The target was a Roadblock/LC7 domain-containing protein from Alphaproteobacteria.

Target sequence: MTSDIQTTDTVDAILELSSDIRYVAVRLDGNLSMKQRDGLSDASASESDHYEEILVNPTLLTLAAARGNIDCGGLKFLVVGYGNFQQLVVPVPNGHASVCVPYGVECTSFVSAIYRLCCAAST

Starting minibinder sequence: SIRVVVELYGASAEQVLDVVEELARQFKKVLGPGVDVEITIEQDGNDYDIEILFTNPAPEYSNLKELRITFELRPGRRLRVLIEYVL

Predicted structure:
């Protein structure tokens, strides 16, 4: 069972993977931690980010995983291209992690490290 | 209210119904075992309109009045998914 401290530590670890990562969310076993890098403006790190991580991203992951589970070996990651930034969403056994990065960053390079960090927190 | 719209291609009605069942399972865990879940399926020929409505979530989500996810399946296996939640 993942604790609040473990998700907070995992968020910090993911944020340290690259200075290009502007926002990290980790939801494991129902515990959600989110952090935005200092000095960025922002939108709200507030209620809308919270419901994005508990309602929107799980729905998107479920849609994509349903296709991938048929004959593609499942879903490894999802990248959502928003107007001003990319959001990488990585499913893990008991939740997901999401990060926001600017365009021009090859964000799929972070997938394996994010997955490993989330799996380590779940043990 | 917040609305998110996704358009996908290549979906079958069977795949959509499988997703609906999985979302119902997932969100019953997330929003609490006492959450009310209503599923409506309407078919007109090959057109499907499927809706999942979640109300009365657990107290830790007291700001959330409802979550509604609508699936609109149309010719050419075009699927439009609307994710709408009301605070």
């Amino acid at each position: 069972m993942t604790s609040d401290i473990q998700t907070t530590d995992t968020v910090d670890a993911i944020l340290e993977l690259s200075s290009d990562i502007r926002y990290v969310a980790v939801r494991l076993d129902g515990n959600l931690s989110m952090k935005q890098r200092d000095g960025l403006s922002d939108a709200s790190a507030s209620e809308s980010d919270h419901y994005e991580e508990i309602l929107v991203n799980p729905t998107l992951l479920t849609l994509a995983a349903a296709r991938g589970n048929i004959d593609c070996g499942g879903l490894k990651f999802l990248v959502v291209g928003y107007g001003n930034f990319q959001q990488l969403v990585v499913p893990v056994p008991n939740g997901h992690a999401s990060v926001c990065v600017p365009y021009g960053v090859e964000c799929t390079s972070f997938v394996s490290a994010i997955y490993r960090l989330c799996c380590a927190a779940s043990t | 209210s917040i609305r998110v719209v996704v358009e996908l291609y290549g979906a079958s009605a069977e795949q959509v119904l499988d997703v609906v069942e999985e979302l119902a399972r997932q969100f019953k865990k997330v929003l609490g075992p006492g959450v009310d879940v209503e599923i409506t399926i309407e078919q007109d020929g090959n057109d499907y309109d499927i809706e999942i409505l979640f109300t009365n979530p657990a107290p830790e989500y007291s700001n959330l009045k409802e979550l509604r996810i609508t699936f609109e399946l149309r010719p050419g296996r075009r699927l439009r998914v609307l994710i709408e939640y009301v605070l």

All structures and outcomes described here were computed rather than measured, with each design scored at its predicted interface.

## Round 1: Y61K

The starting design served as the first template, the best design so far on which each change was made. Its loop residue Y61, which rested against target I54, became lysine. Predicted binding was reduced, and the variant could not be placed reliably on the target. A flexible, charged chain was probably a poor substitute for a ring beside the nonpolar isoleucine.

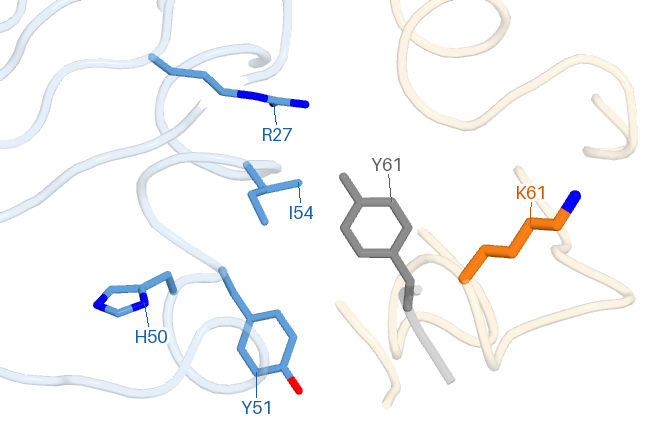
Y61K is shown with the old side chain in gray, the new one in orange, and target R27, H50, Y51 and I54 in blue. Here and below, any dashes link polar atoms that lie close in one sampled model; only those that persist from model to model count as bonds in the text.

## Round 2: Q26L

Q26, in the binder's first helix, formed a hydrogen bond to target T62. With leucine there, predicted binding was essentially unchanged, and the template kept glutamine. Leucine's side chain cannot hydrogen-bond, but it touched target P58, so a nonpolar contact may have offset the lost polar one.

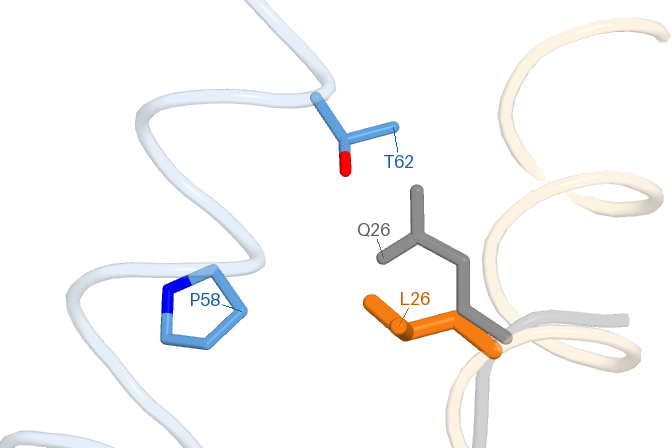
Q26L is shown beside target P58 and T62.

## Round 3: Q26H

The same glutamine, the partner of target T62, became histidine. This variant scored far below the template and had no dependable docked arrangement. The rigid, polar ring may have matched neither glutamine's hydrogen-bond geometry nor leucine's nonpolar fit.

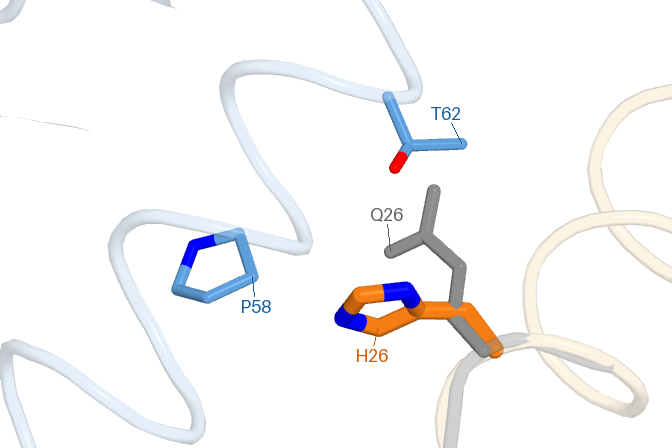
Q26H is overlaid on the template's pose, with target P58 and T62.

## Round 4: Y85S

Y85, on the binder's fifth strand, lay against target Y51 and L55. Changing it to serine made predicted binding much weaker and left the binder's placement uncertain. Serine was probably too small and polar to cover these two large, mostly hydrophobic side chains.

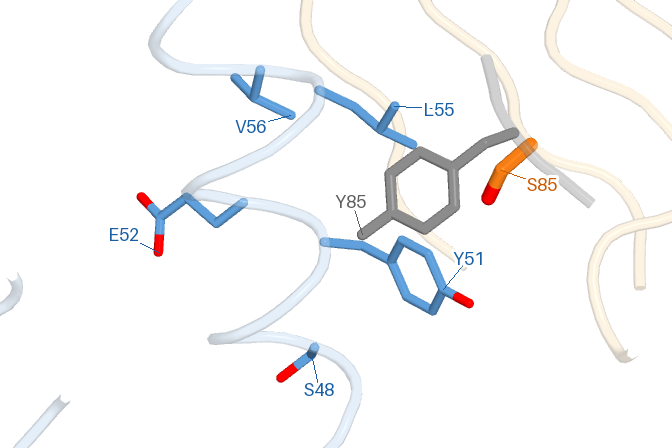
Y85S is overlaid on the template's pose, with target S48, Y51, E52, L55 and V56.

## Round 5: F27D

F27, in the binder's first helix, contacted target L55 and was replaced by aspartate. The variant scored about level with the template and was not carried forward. D27 only grazed target I54, L55 and T59, and binder Y85 lost its contact with L55. However, binder Q26 gained a hydrogen bond to the backbone of target P58, and binder V30 met target I54, which may have compensated.

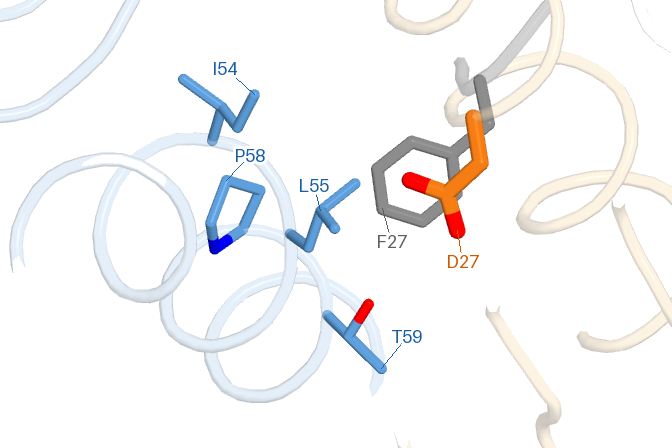
F27D is shown with target I54, L55, P58 and T59.

## Round 6: F27G

Glycine at binder position 27 removed the side chain that had touched target L55. Predicted binding was greatly reduced, with no clear placement on the target. Glycine offers almost no contact surface and tends to destabilize helices, and either effect could have contributed.

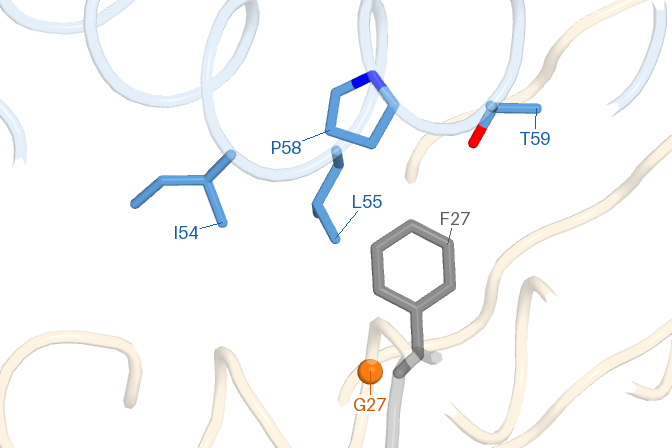
F27G is shown near target I54, L55, P58 and T59.

## Round 7: F27M

Methionine, a flexible hydrophobic residue, replaced the binder's F27 ring next to target L55. The design scored far below the template, and its binding mode was unresolved. The contacts did not explain why aspartate was tolerated when methionine was not, and hydrophobicity alone could not account for it.

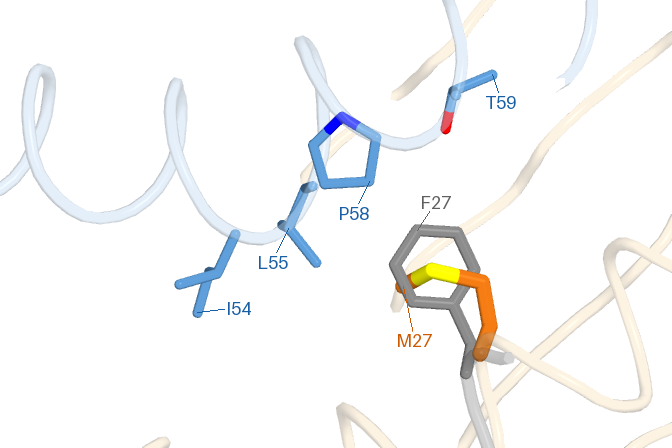
F27M is overlaid on the template's pose, with target I54, L55, P58 and T59.

## Round 8: Y85L

Binder Y85, the strand residue facing target Y51 and L55, became leucine. Predicted binding was improved, and this variant became the template.

L85 kept both contacts. Elsewhere, binder I2, F27 and V30 gained contacts with target S48, P58 and I54, respectively, while binder L64 lost target L55 and binder L87 lost target E47. Taken with the serine result, this suggested that position 85 needed nonpolar bulk, and that something more compact than tyrosine let the surrounding surfaces fit better.

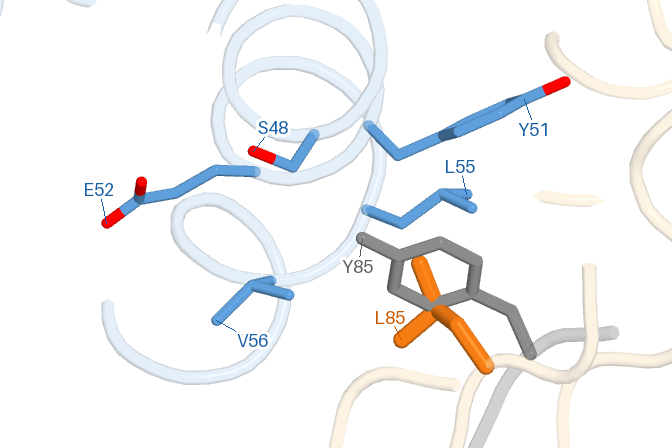
Y85L is shown with target S48, Y51, E52, L55 and V56.

## Round 9: L64I

In the new template, loop residue L64 touched target Y51. Exchanging it for its isomer, isoleucine, made predicted binding much weaker. I64 still reached Y51, but binder N63 lost both its hydrogen bond to target E47 and its contact with Y51, and binder I2 shifted from target S48 to Y51. Isoleucine branches closer to the backbone, which may have disturbed the loop and displaced its neighbour.

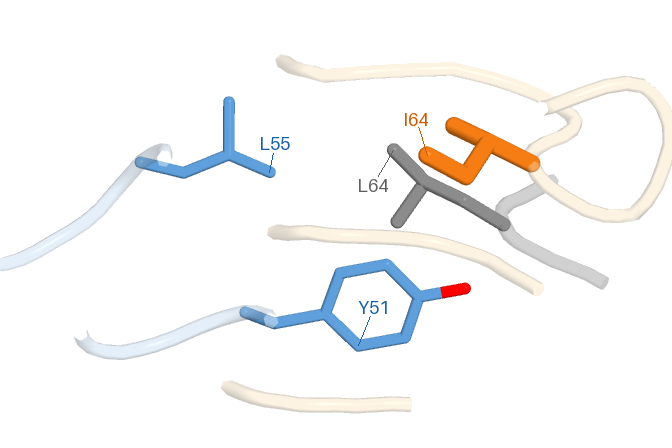
L64I is shown beside target Y51 and L55.

## Round 10: Y61N

Binder Y61, which now leaned on target Y51 as well as I54, was changed to asparagine. The result scored far below the template, without a trustworthy docked position. As with lysine, a polar side chain seemed unable to replace the ring's broad nonpolar face.

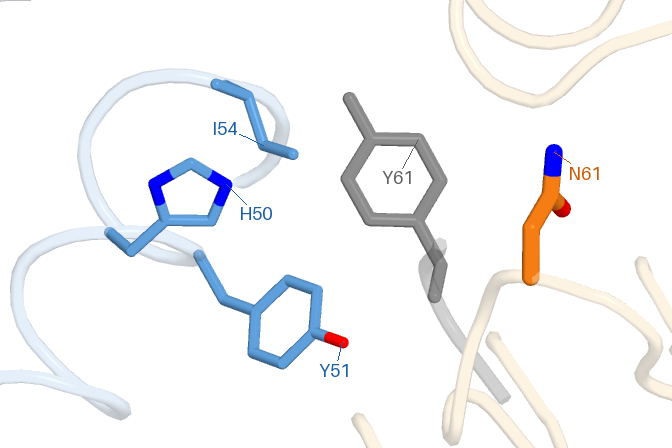
Y61N is overlaid on the template's pose, with target H50, Y51 and I54.

## Round 11: Y61L/L64K

Two binder loop residues changed together: Y61, which touched target Y51 and I54, became leucine, and L64, which touched Y51, became lysine. Predicted binding was sharply reduced, and the complex was poorly defined. Losing the ring, adding a charge at a nonpolar contact, or both could have been responsible.

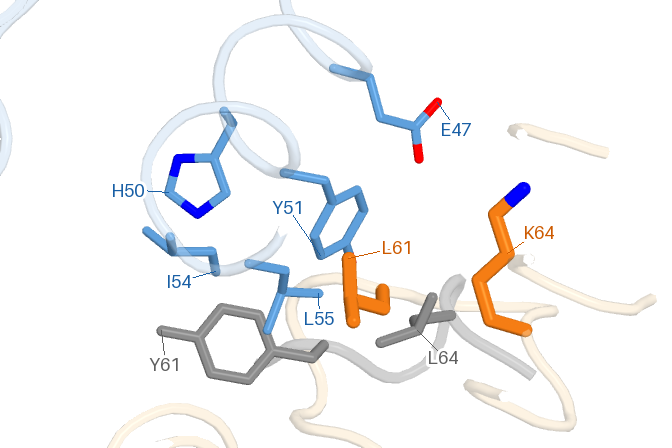
Y61L/L64K is overlaid on the template's pose, with target E47, H50, Y51, I54 and L55.

## Round 12: L67F/L85V

Binder L67, on the fourth strand against target L55, became phenylalanine, while binder L85, against target Y51 and L55, became valine. The pair scored above the template, and both changes were carried forward.

Each new residue kept its predecessor's partners. Binder I2 gained target V56 and binder L64 regained target L55, while binder V19, E22 and V30 lost their respective contacts with target L63, T62 and I54. Enlarging one side chain while shrinking the other may have improved the fit around L55, but neither change was tested alone.

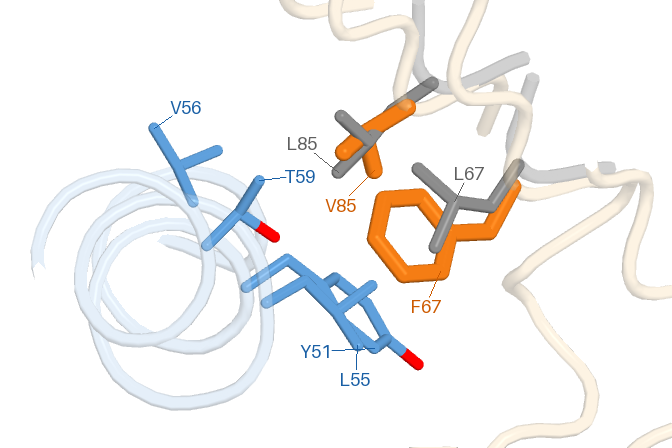
L67F/L85V is shown with target Y51, L55, V56 and T59.

## Round 13: A11F

A11, in a binder loop, had no consistent contact with the target. With phenylalanine in its place, predicted binding was stronger, and the variant became the template.

F11 lay across target A66, R67 and I70. Nearby, binder L8 gained contacts with target L63 and R67, and the backbone of binder Y9 formed a hydrogen bond to R67. The ring probably extended the interface along this target helix. Although arginine is charged, its long chain and flat tip can both sit well against an aromatic ring.

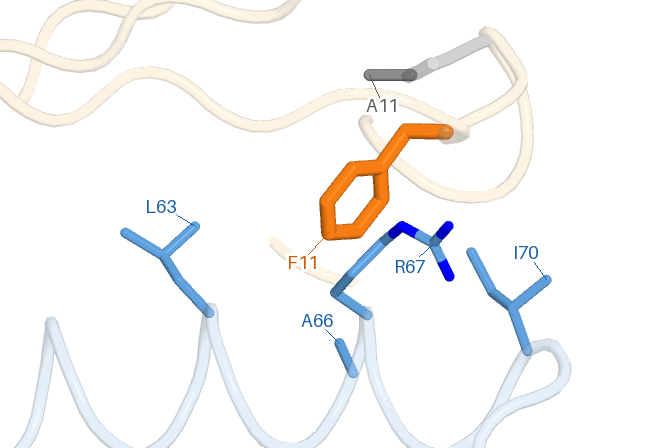
A11F is shown with target L63, A66, R67 and I70.

## Round 14: Y61F

Binder Y61, still against target Y51 and I54, lost its hydroxyl group in a change to phenylalanine. Predicted binding was about the same, so tyrosine stayed. F61 held both contacts, and binder I2 gained one with target Y51. Alongside the earlier changes here, this pointed to the ring as the useful part of tyrosine.

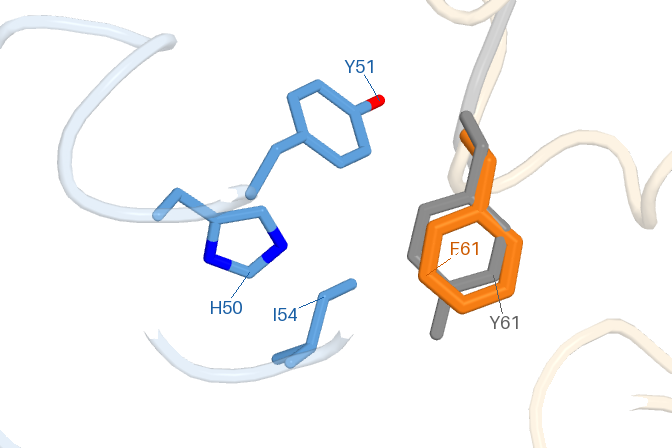
Y61F is shown beside target H50, Y51 and I54.

## Round 15: F11V

Binder F11, spanning target A66, R67 and I70, became valine. The variant scored below the template. V11 only brushed R67 and I70, and binder L8 lost its contact with R67. Like alanine, valine was nonpolar but apparently too short to cover this patch.

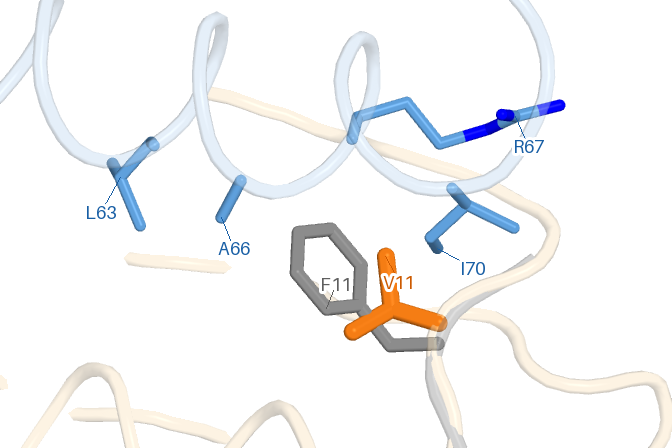
F11V is shown with target L63, A66, R67 and I70.

## Round 16: L8W

L8, on the binder's first strand, touched target L63 and R67. Tryptophan there left predicted binding roughly unchanged and was not adopted. W8 kept both partners and added target A64, while binder V19 regained target L63. The site seemed to have room for a larger residue, though the added contacts brought no clear benefit.

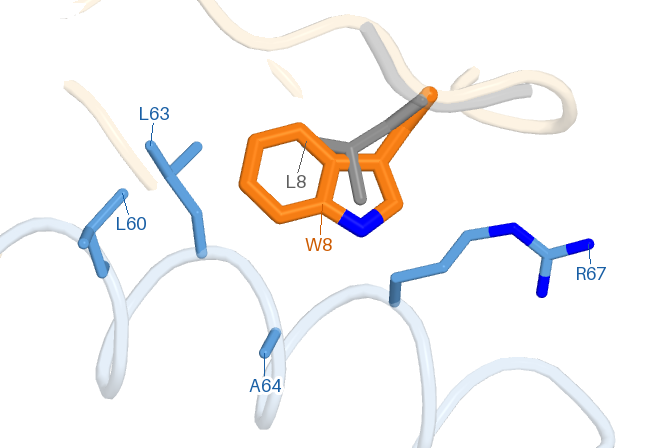
L8W is shown with target L60, L63, A64 and R67.

## Round 17: Q15D

Q15, in the binder's first helix, sat against target I70 and was changed to aspartate. The design scored on a par with the template, which was retained. D15 still touched I70, although binder L8 lost target R67. The contact at position 15 apparently did not depend on glutamine's length or neutrality.

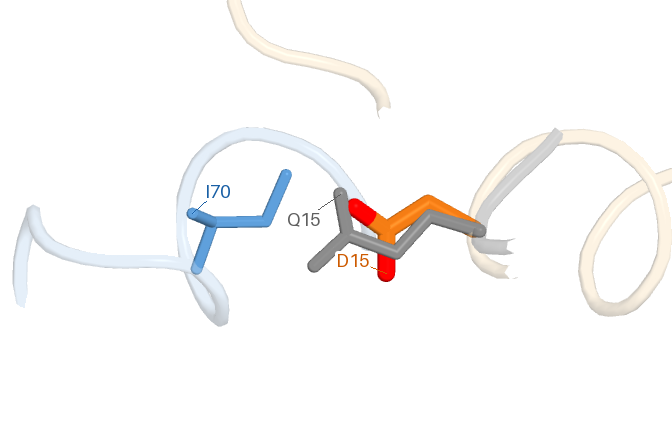
Q15D is shown beside target I70.

## The final design and the target's preferences

The best design overall was the template from round 13. It carried A11F/L67F/Y85V relative to the start, scored far above that design, and had a confidently predicted interface.

Final sequence: SIRVVVELYGFSAEQVLDVVEELARQFKKVLGPGVDVEITIEQDGNDYDIEILFTNPAPEYSNLKEFRITFELRPGRRLRVLIEVVL

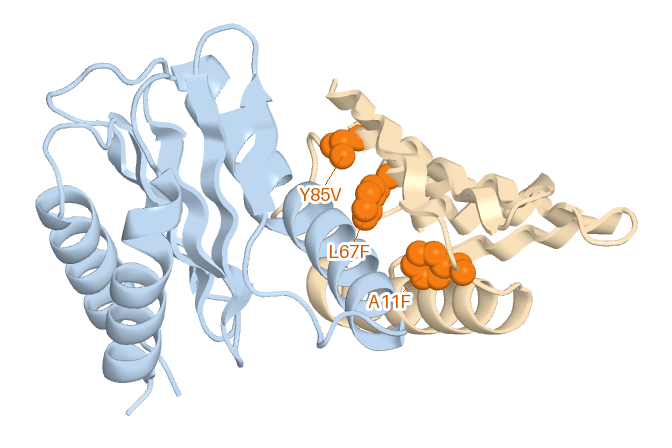
The whole final complex is shown with the target in pale blue, the binder in pale orange, and side chains that differ from the start as orange spheres.

The predictions favored broad, mostly nonpolar coverage of the target's helical surface. At one end, target Y51, I54 and L55 were covered by binder positions 61, 64, 67 and 85. The preferred residues were tyrosine or phenylalanine at 61, leucine at 64, and a compact hydrophobic side chain at 85, best as valine paired with F67. Binder N63 added a hydrogen bond to target Y51.

In the middle, binder L23, F27, I69 and I83 gathered around target T59, and binder Q26 hydrogen-bonded to target T62. Leucine did about as well at 26, as did aspartate at 27. At the other end, the predictions favored a large ring at binder position 11 against target A66, R67 and I70, supported by binder L8 and the Y9 backbone.

The binder changes to avoid, by these predictions, were lysine or asparagine at 61, serine at 85, glycine at 27 and small side chains at 11. Seemingly mild changes also called for caution, since L64I, F27M and Q26H each greatly reduced predicted binding.